Q: What is the target, and where does the binder sit?

A: It is a pyrimidine/purine nucleoside phosphorylase from Massilia. The binder, a nanobody, is modelled against a patch of beta strands and adjoining loops.

Q: Here are the sequences, numbered sequentially rather than by an antibody scheme.

Target: MGNSQFDHVSVTKKANIYFDGKCISHNLVFPDQTRKTLGVIMPGTLTFGTDTPEVMEIVQGKCRARIGPDGEWKTYEGGQQFRVPGQSSFEIEVSEPVHYVCHFSNQ

Starting binder: QVQLVETGGGLVQAGGSLRLSCAASGRSLSSLIMAWFRQAPGTEREFVALIGRYGYTNYADSVKGRFVISRDNDKNMAYLQMNSLKSEDTAIYYCGAGEVDGGTYPFNPNSNYYWGQGTQVTVSS

Structure prediction before any mutation:
């Protein structure tokens, strides 16, 4: 069952810390120079803006999210993901700690 | 570092308008998101509006259609035009500037923003 890891990545030692510690992540750089973040969101409701498109992959946990203030709430658990357009925002309501990967510029 | 100074607050009758200004120094605003938050006595600081580096705007539900955020990077200024003011808009208004990390940025008032000292807006009936 040990397939939930990234190999051969550079990890920035300084963490990204948001919302007084409720969201913490690290930047990853892959050999092909693509970039992702690997993080945890503790229970609560957080809102993020997005300059560029991204995909939020939920590795573990339970949440619901909506894209923009008028978006429909949808529930997500481990193994699911949602796309956020650039020049937009999303709100995420976490009920069980979310372990996530954020993929930028996902083609 | 960036220093932020708000101006334009004051006393205004309900239904009136005010325009808040946020002057920045020490750094260009072009690399920052700009936001306004407000705090009434006995409450937590709440989000009012933000404007992204490239013009994306977002507003709290309570001010949509009445407030307009804007920025002028050439003048290193951000603005909040407040129309159709109500008594519940009475608060200290804070200008904030936020870093963008990886293309994502937080909205919440307890984010690591650079903050101004605030300007009082009082709406009388």
């Amino acid at each position: 069952m040990g397939n939930s890891q990234f190999d051969h990545v550079s990890v920035t030692k300084k963490a990204n810390i948001y919302f007084d510690g409720k969201c913490i992540s690290h930047n990853l750089v892959f050999p092909d120079q693509t970039r992702k973040t690997l993080g945890v969101i503790m229970p609560g409701t957080l809102t993020f803006g997005t300059d560029t498109p991204e995909v939020m992959e939920i590795v573990q946990g339970k949440c619901r999210a909506r894209i923009g203030p008028d978006g429909e709430w949808k529930t997500y658990e481990g193994g699911q993901q949602f796309r956020v357009p650039g020049q937009s925002s999303f709100e995420i309501e976490v009920s069980e700690p979310v372990h996530y990967v954020c993929h930028f510029s996902n083609q | 570092q960036v220093q932020l100074v708000e101006t334009g607050g004051g006393l205004v009758q309900a239904g009136g308008s005010l325009r808040l200004s946020c002057a920045a120094s020490g750094r260009s605003l072009s690399s920052l998101i700009m936001a306004w938050f407000r705090q009434a006595p006995g409450t937590e600081r709440e989000f009012v509006a933000l404007i992204g580096r490239y013009g994306y705007t977002n507003y709290a539900d309570s001010v949509k259609g009445r407030f307009v955020i804007s920025r002028d990077n050439d003048k290193n200024m951000a603005y909040l035009q407040m129309n159709s003011l109500k008594s519940e808009d009475t608060a200290i208004y804070y200008c904030g500037a936020g870093e963008v990390d990886g293309g994502t940025y937080p909205f919440n008032p307890n984010s690591n923003y650079y903050w101004g000292q605030g300007t009082q807006v009082t709406v009388s009936s």

How are replacements judged?

A: Each trial is compared with the reference, the best design so far. All structures and binding outcomes are computed estimates, and none has been measured.

Q: Tell me what F107I with N112D does to affinity.

A: The pair raises predicted affinity and joins the reference. In CDR3, Ile107 keeps phenylalanine's backbone hydrogen bond to target Thr47 and its packing along Thr47, Phe48 and Gly49, but no longer reaches Ser89. Binder position 112, previously without steady contact, now grazes target Ile17, and binder Ser111 gains a hydrogen bond to target Asp20. This trial cannot apportion the credit.

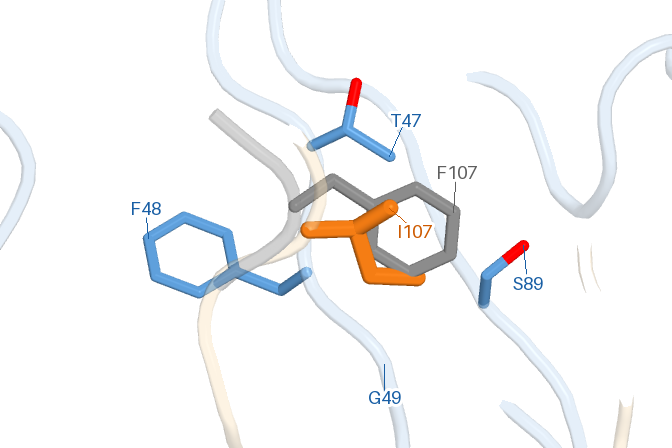
F107I, with the old side chain gray, the new one orange, and target Thr47, Phe48, Gly49 and Ser89 blue. Dashes in these pictures mark polar contacts in a single prediction; some don't hold up in repeat predictions, and the text doesn't count them.

Q: Would you expect Y105D to help the binder engage?

A: No, it should hinder engagement severely. Tyr105 in CDR3 pairs its backbone with target Gly49 and lies along Gly49, Thr50 and Asp51. With aspartate, the binder cannot be placed reliably. Losing the ring and bringing negative charge near target Asp51 may both hurt.

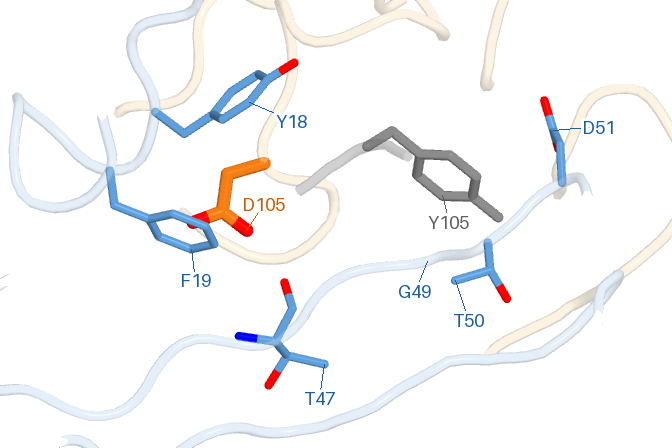
Y105D laid onto the earlier pose, near target Gly49, Thr50 and Asp51.

Q: Verdict on I107L?

A: Predicted to be detrimental. Leucine keeps the backbone bond to target Thr47 but loses contact with Gly49. Binder Ser111 releases target Asp20, while binder Asp101 gains a hydrogen bond to target Tyr18. Leucine and isoleucine are isomers, so this strand seems sensitive to where the side chain branches.

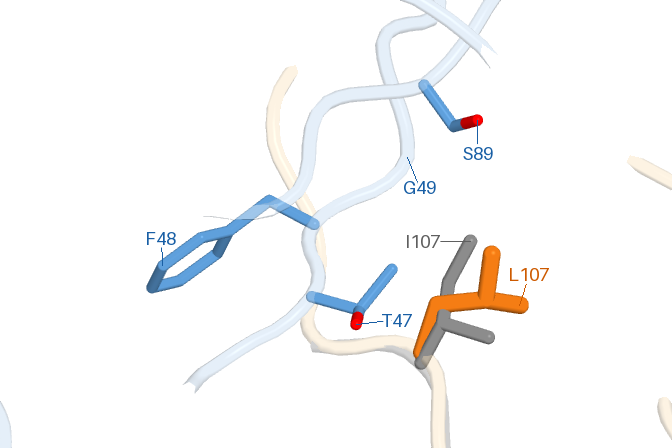
I107L beside target Thr47, Phe48 and Gly49.

Q: Classify the effect of Y54F on affinity: enhancing, neutral or detrimental?

A: Neutral, as modelled, so tyrosine stays. Either ring at this CDR2 position rests against target Asp51, and phenylalanine also meets Gln87. The hydroxyl appears dispensable.

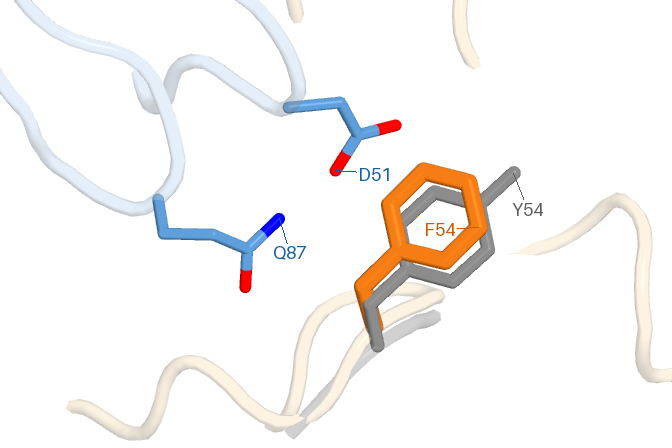
Y54F beside target Asp51 and Gln87.

Q: Predict the consequence of P109F for engagement.

A: Probably no change, and proline stays. Neither residue at this CDR3 position touches the target steadily, so the added aromatic surface seems to go unused.

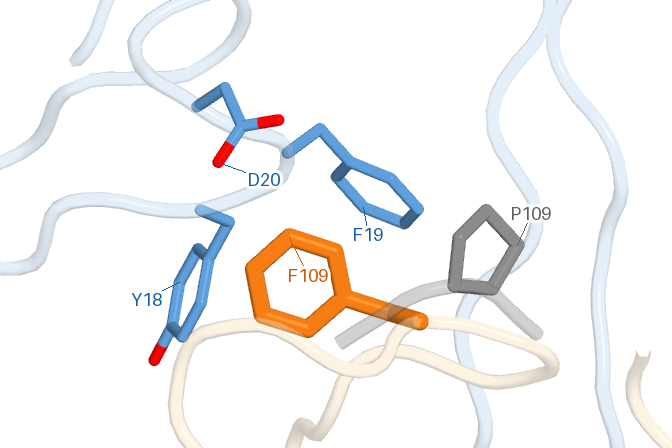
P109F with target Tyr18, Phe19 and Asp20.

Q: What does R53H do to affinity?

A: It lowers predicted affinity sharply. Arg53 in CDR2 forms a salt bridge with target Asp51. Histidine still touches and hydrogen-bonds to that aspartate, but it is shorter and mostly uncharged, which suggests the charge pairing matters. Binder Ser111 also loses its bond to target Asp20.

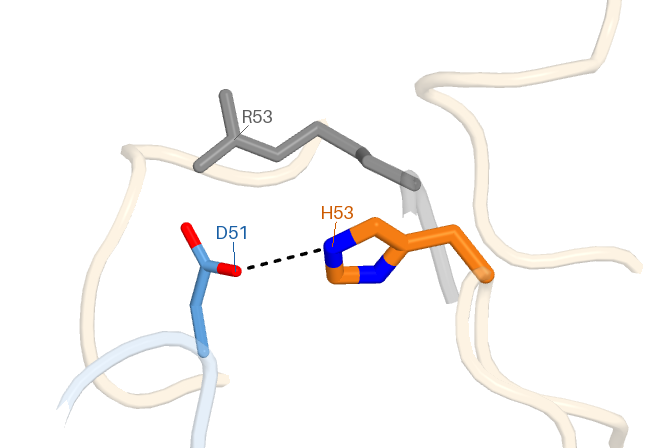
R53H beside target Asp51.

Q: Would you expect S111D to help?

A: No, predicted engagement seems unaffected, so serine stays. This CDR3 residue trades its hydrogen bond to target Asp20 for one to the backbone of target Phe19, apparently an even exchange.

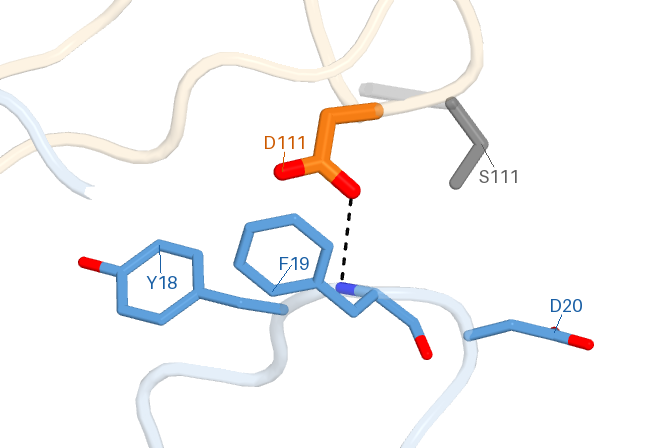
S111D near target Tyr18, Phe19 and Asp20.

Q: Your verdict on Y105Q?

A: Strongly detrimental in the prediction. Where tyrosine lies along target Gly49 to Asp51, glutamine leaves the binder without a dependable placement. Since glutamine is uncharged, repulsion cannot explain both this and Y105D. The missing ring is the likelier common cause.

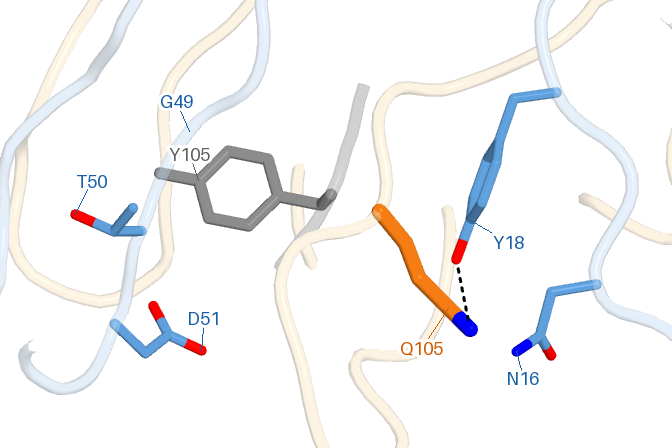
Y105Q with target Tyr18, Gly49, Thr50 and Asp51.

Q: How would you classify D101N?

A: Enhancing for computed affinity, and it enters the reference. In CDR3, Asp101 touches target Asn16 and hydrogen-bonds to Asn27. Asparagine keeps only the hydrogen bond, and binder Ser111 lets go of target Asp20. These contacts do not explain the gain, though a neutral amide may cost less to shield from water than a carboxylate.

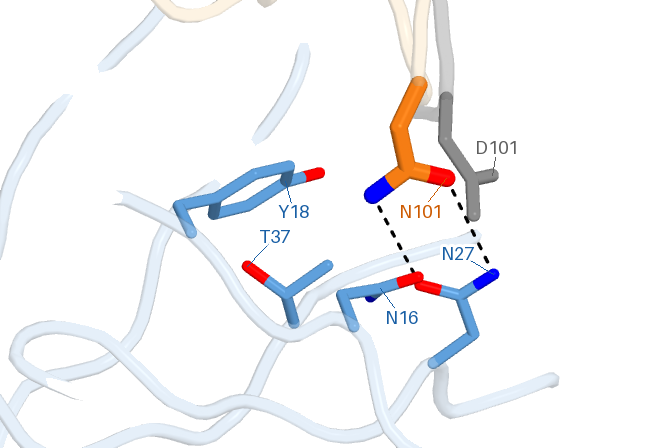
D101N among target Asn16, Tyr18, Asn27 and Thr37.

Q: Predict what follows from G102N.

A: Probably stronger engagement, and it is carried forward. Gly102 in CDR3 only brushes target Thr52 and Phe104, whereas asparagine settles against Arg35 and Phe104, plausibly filling space that glycine leaves empty. The bond from binder Ser111 to target Asp20 also returns.

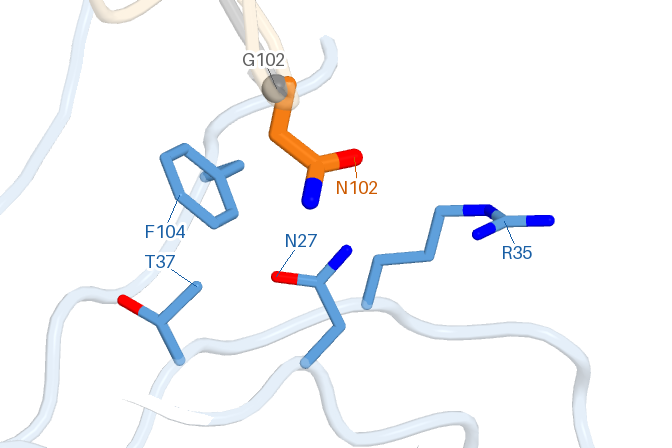
G102N near target Arg35, Thr37 and Phe104.

Q: Tell me what R53Y with Y54F does to affinity.

A: Together they greatly lower predicted affinity. At binder position 53, the salt bridge to target Asp51 gives way to a backbone hydrogen bond, while the ring at 54 still leans on that aspartate. Binder Ser111 loses target Asp20. Because Y54F alone is neutral earlier, losing arginine is the likely cause.

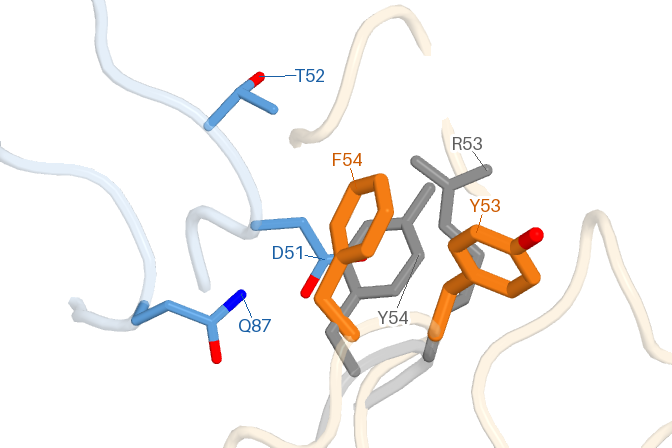
R53Y and Y54F with target Asp51, Thr52 and Gln87.

Q: Should R53D with G103D help the binder engage?

A: No, they are expected to hinder it badly. In the reference, Arg53 forms its salt bridge with target Asp51, and Gly103 in CDR3 bonds to the same residue, backbone to backbone. The variant has no trustworthy binding arrangement. The new carboxylates may be repelled by that aspartate, but their effects cannot be separated.

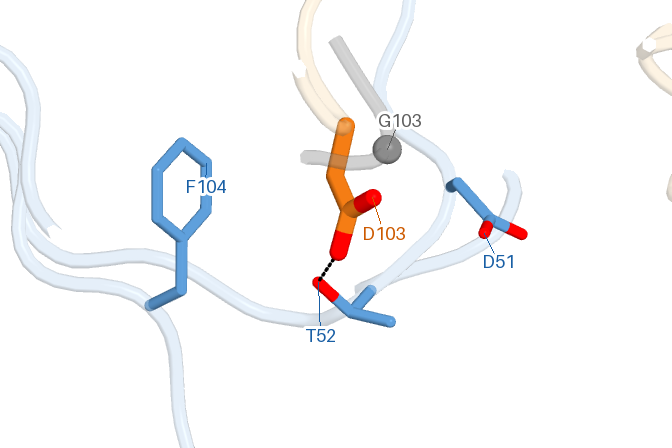
G103D with target Asp51, Thr52 and Phe104.

Q: Verdict on G103F?

A: Highly detrimental, as computed. Phenylalanine keeps the backbone bond to target Asp51 and adds contact with Thr52 and Phe104. Binder Asn102 and Tyr105 also reach target Thr37 and Thr50, respectively, but binder Asn101 loses its bond to target Asn27. The contacts hardly explain so large a drop; perhaps the loop needs glycine's small size or backbone freedom.

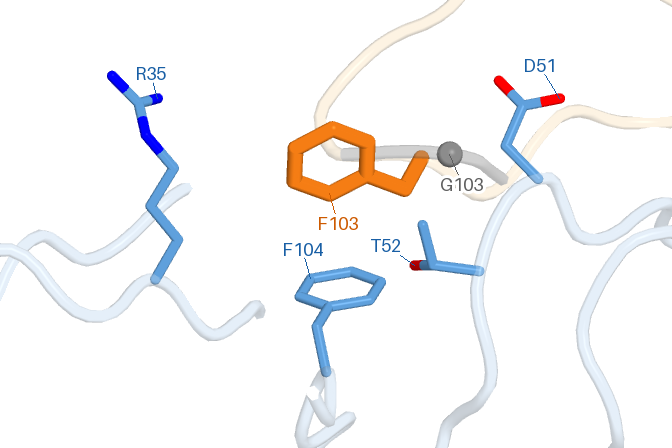
G103F among target Arg35, Asp51, Thr52 and Phe104.

Q: Is D112N enhancing, neutral or detrimental?

A: Neutral in the prediction, so aspartate stays. Binder Asp112 skims target Ile17, Tyr18 and Phe19. Asparagine hydrogen-bonds to the backbone of that isoleucine, while binder Ser111 loses target Asp20. Since this reversal matters little, F107I probably supplies the first trial's gain, although the surrounding design has changed.

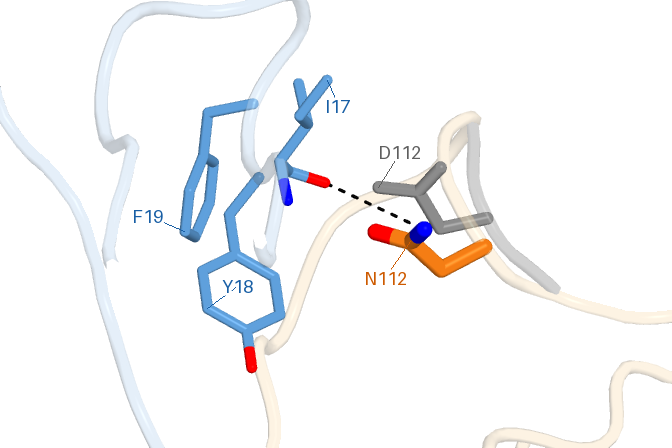
D112N beside target Ile17, Tyr18 and Phe19.

Q: Predict the consequence of Y105M with I107R.

A: Probably much weaker engagement. Binder Tyr105 and Ile107 hold the target strand through packing and backbone bonds to Gly49 and Thr47, and with both replaced no reliable complex emerges. Methionine lacks the ring and arginine brings charge to a nonpolar contact, so either or both could be responsible.

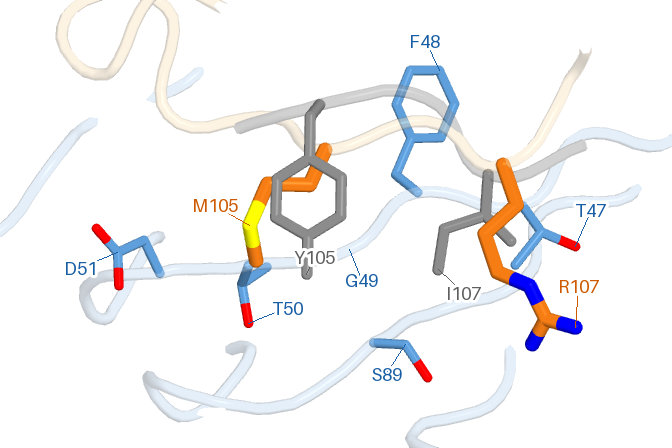
Y105M and I107R along target Thr47 through Asp51, with Ser89.

Q: What does I107T do to affinity?

A: It lowers modelled affinity steeply. Isoleucine's contacts with target Thr47 through Gly49 vanish, and threonine instead touches target Phe19 and bonds to its backbone. Binder Tyr56 loses contact with target Gln87 and Ser88, and binder Ser111 with target Asp20, suggesting a shifted pose. Threonine branches like isoleucine, so nonpolar bulk seems necessary too.

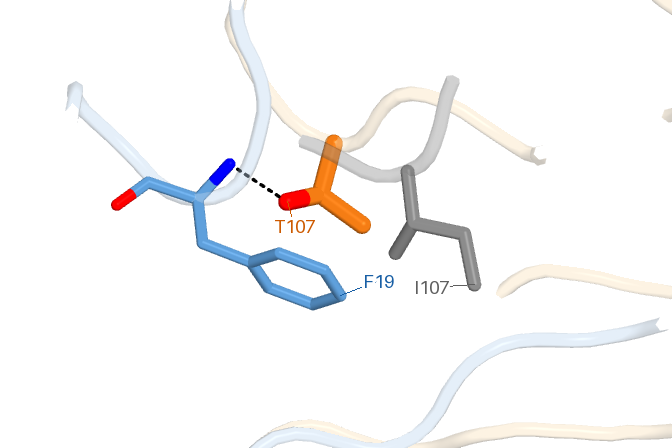
I107T near target Phe19, with the old binder laid onto the new pose.

Q: Would you expect N101F to help?

A: No, it should hinder engagement. The hydrogen bond to target Asn27 is exchanged for ring contact with target Tyr18, and binder Tyr105 gains contact with target Thr50. The extra packing apparently does not repay the lost polar bond.

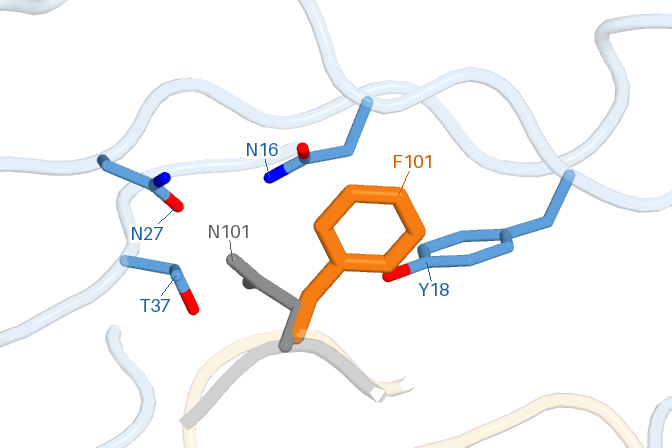
N101F among target Asn16, Tyr18, Asn27 and Thr37.

Q: Which design is best overall?

A: The one carrying D101N, G102N, F107I and N112D. It is predicted to bind far better than the start, with a confidently modelled interface.

Final binder: QVQLVETGGGLVQAGGSLRLSCAASGRSLSSLIMAWFRQAPGTEREFVALIGRYGYTNYADSVKGRFVISRDNDKNMAYLQMNSLKSEDTAIYYCGAGEVNNGTYPINPNSDYYWGQGTQVTVSS

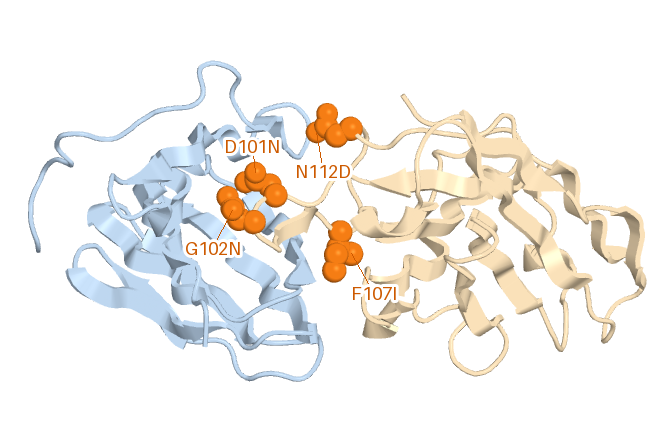
The final complex, with the target pale blue, the binder pale orange and the changed side chains as orange spheres.

Q: So what does this target want from a binder?

A: The predictions favor a CDR3 whose backbone pairs with target Thr47, Gly49 and Asp51, using nonpolar isoleucine at 107, aromatic tyrosine at 105 and glycine at 103. They also favor positively charged binder Arg53 opposite target Asp51, and neutral amides at binder 101 and 102, the first facing target Asn27 and the second Arg35 and Phe104. Binder Tyr56, Thr104 and Pro106 make contacts too but are untested, while positions 54, 109, 111 and 112 tolerate the replacements tried.

They argue against removing the binder's charge at 53 or its ring at 105, putting polar or differently branched side chains at 107, and adding bulky rings at 101 or 103, even when new contacts appear.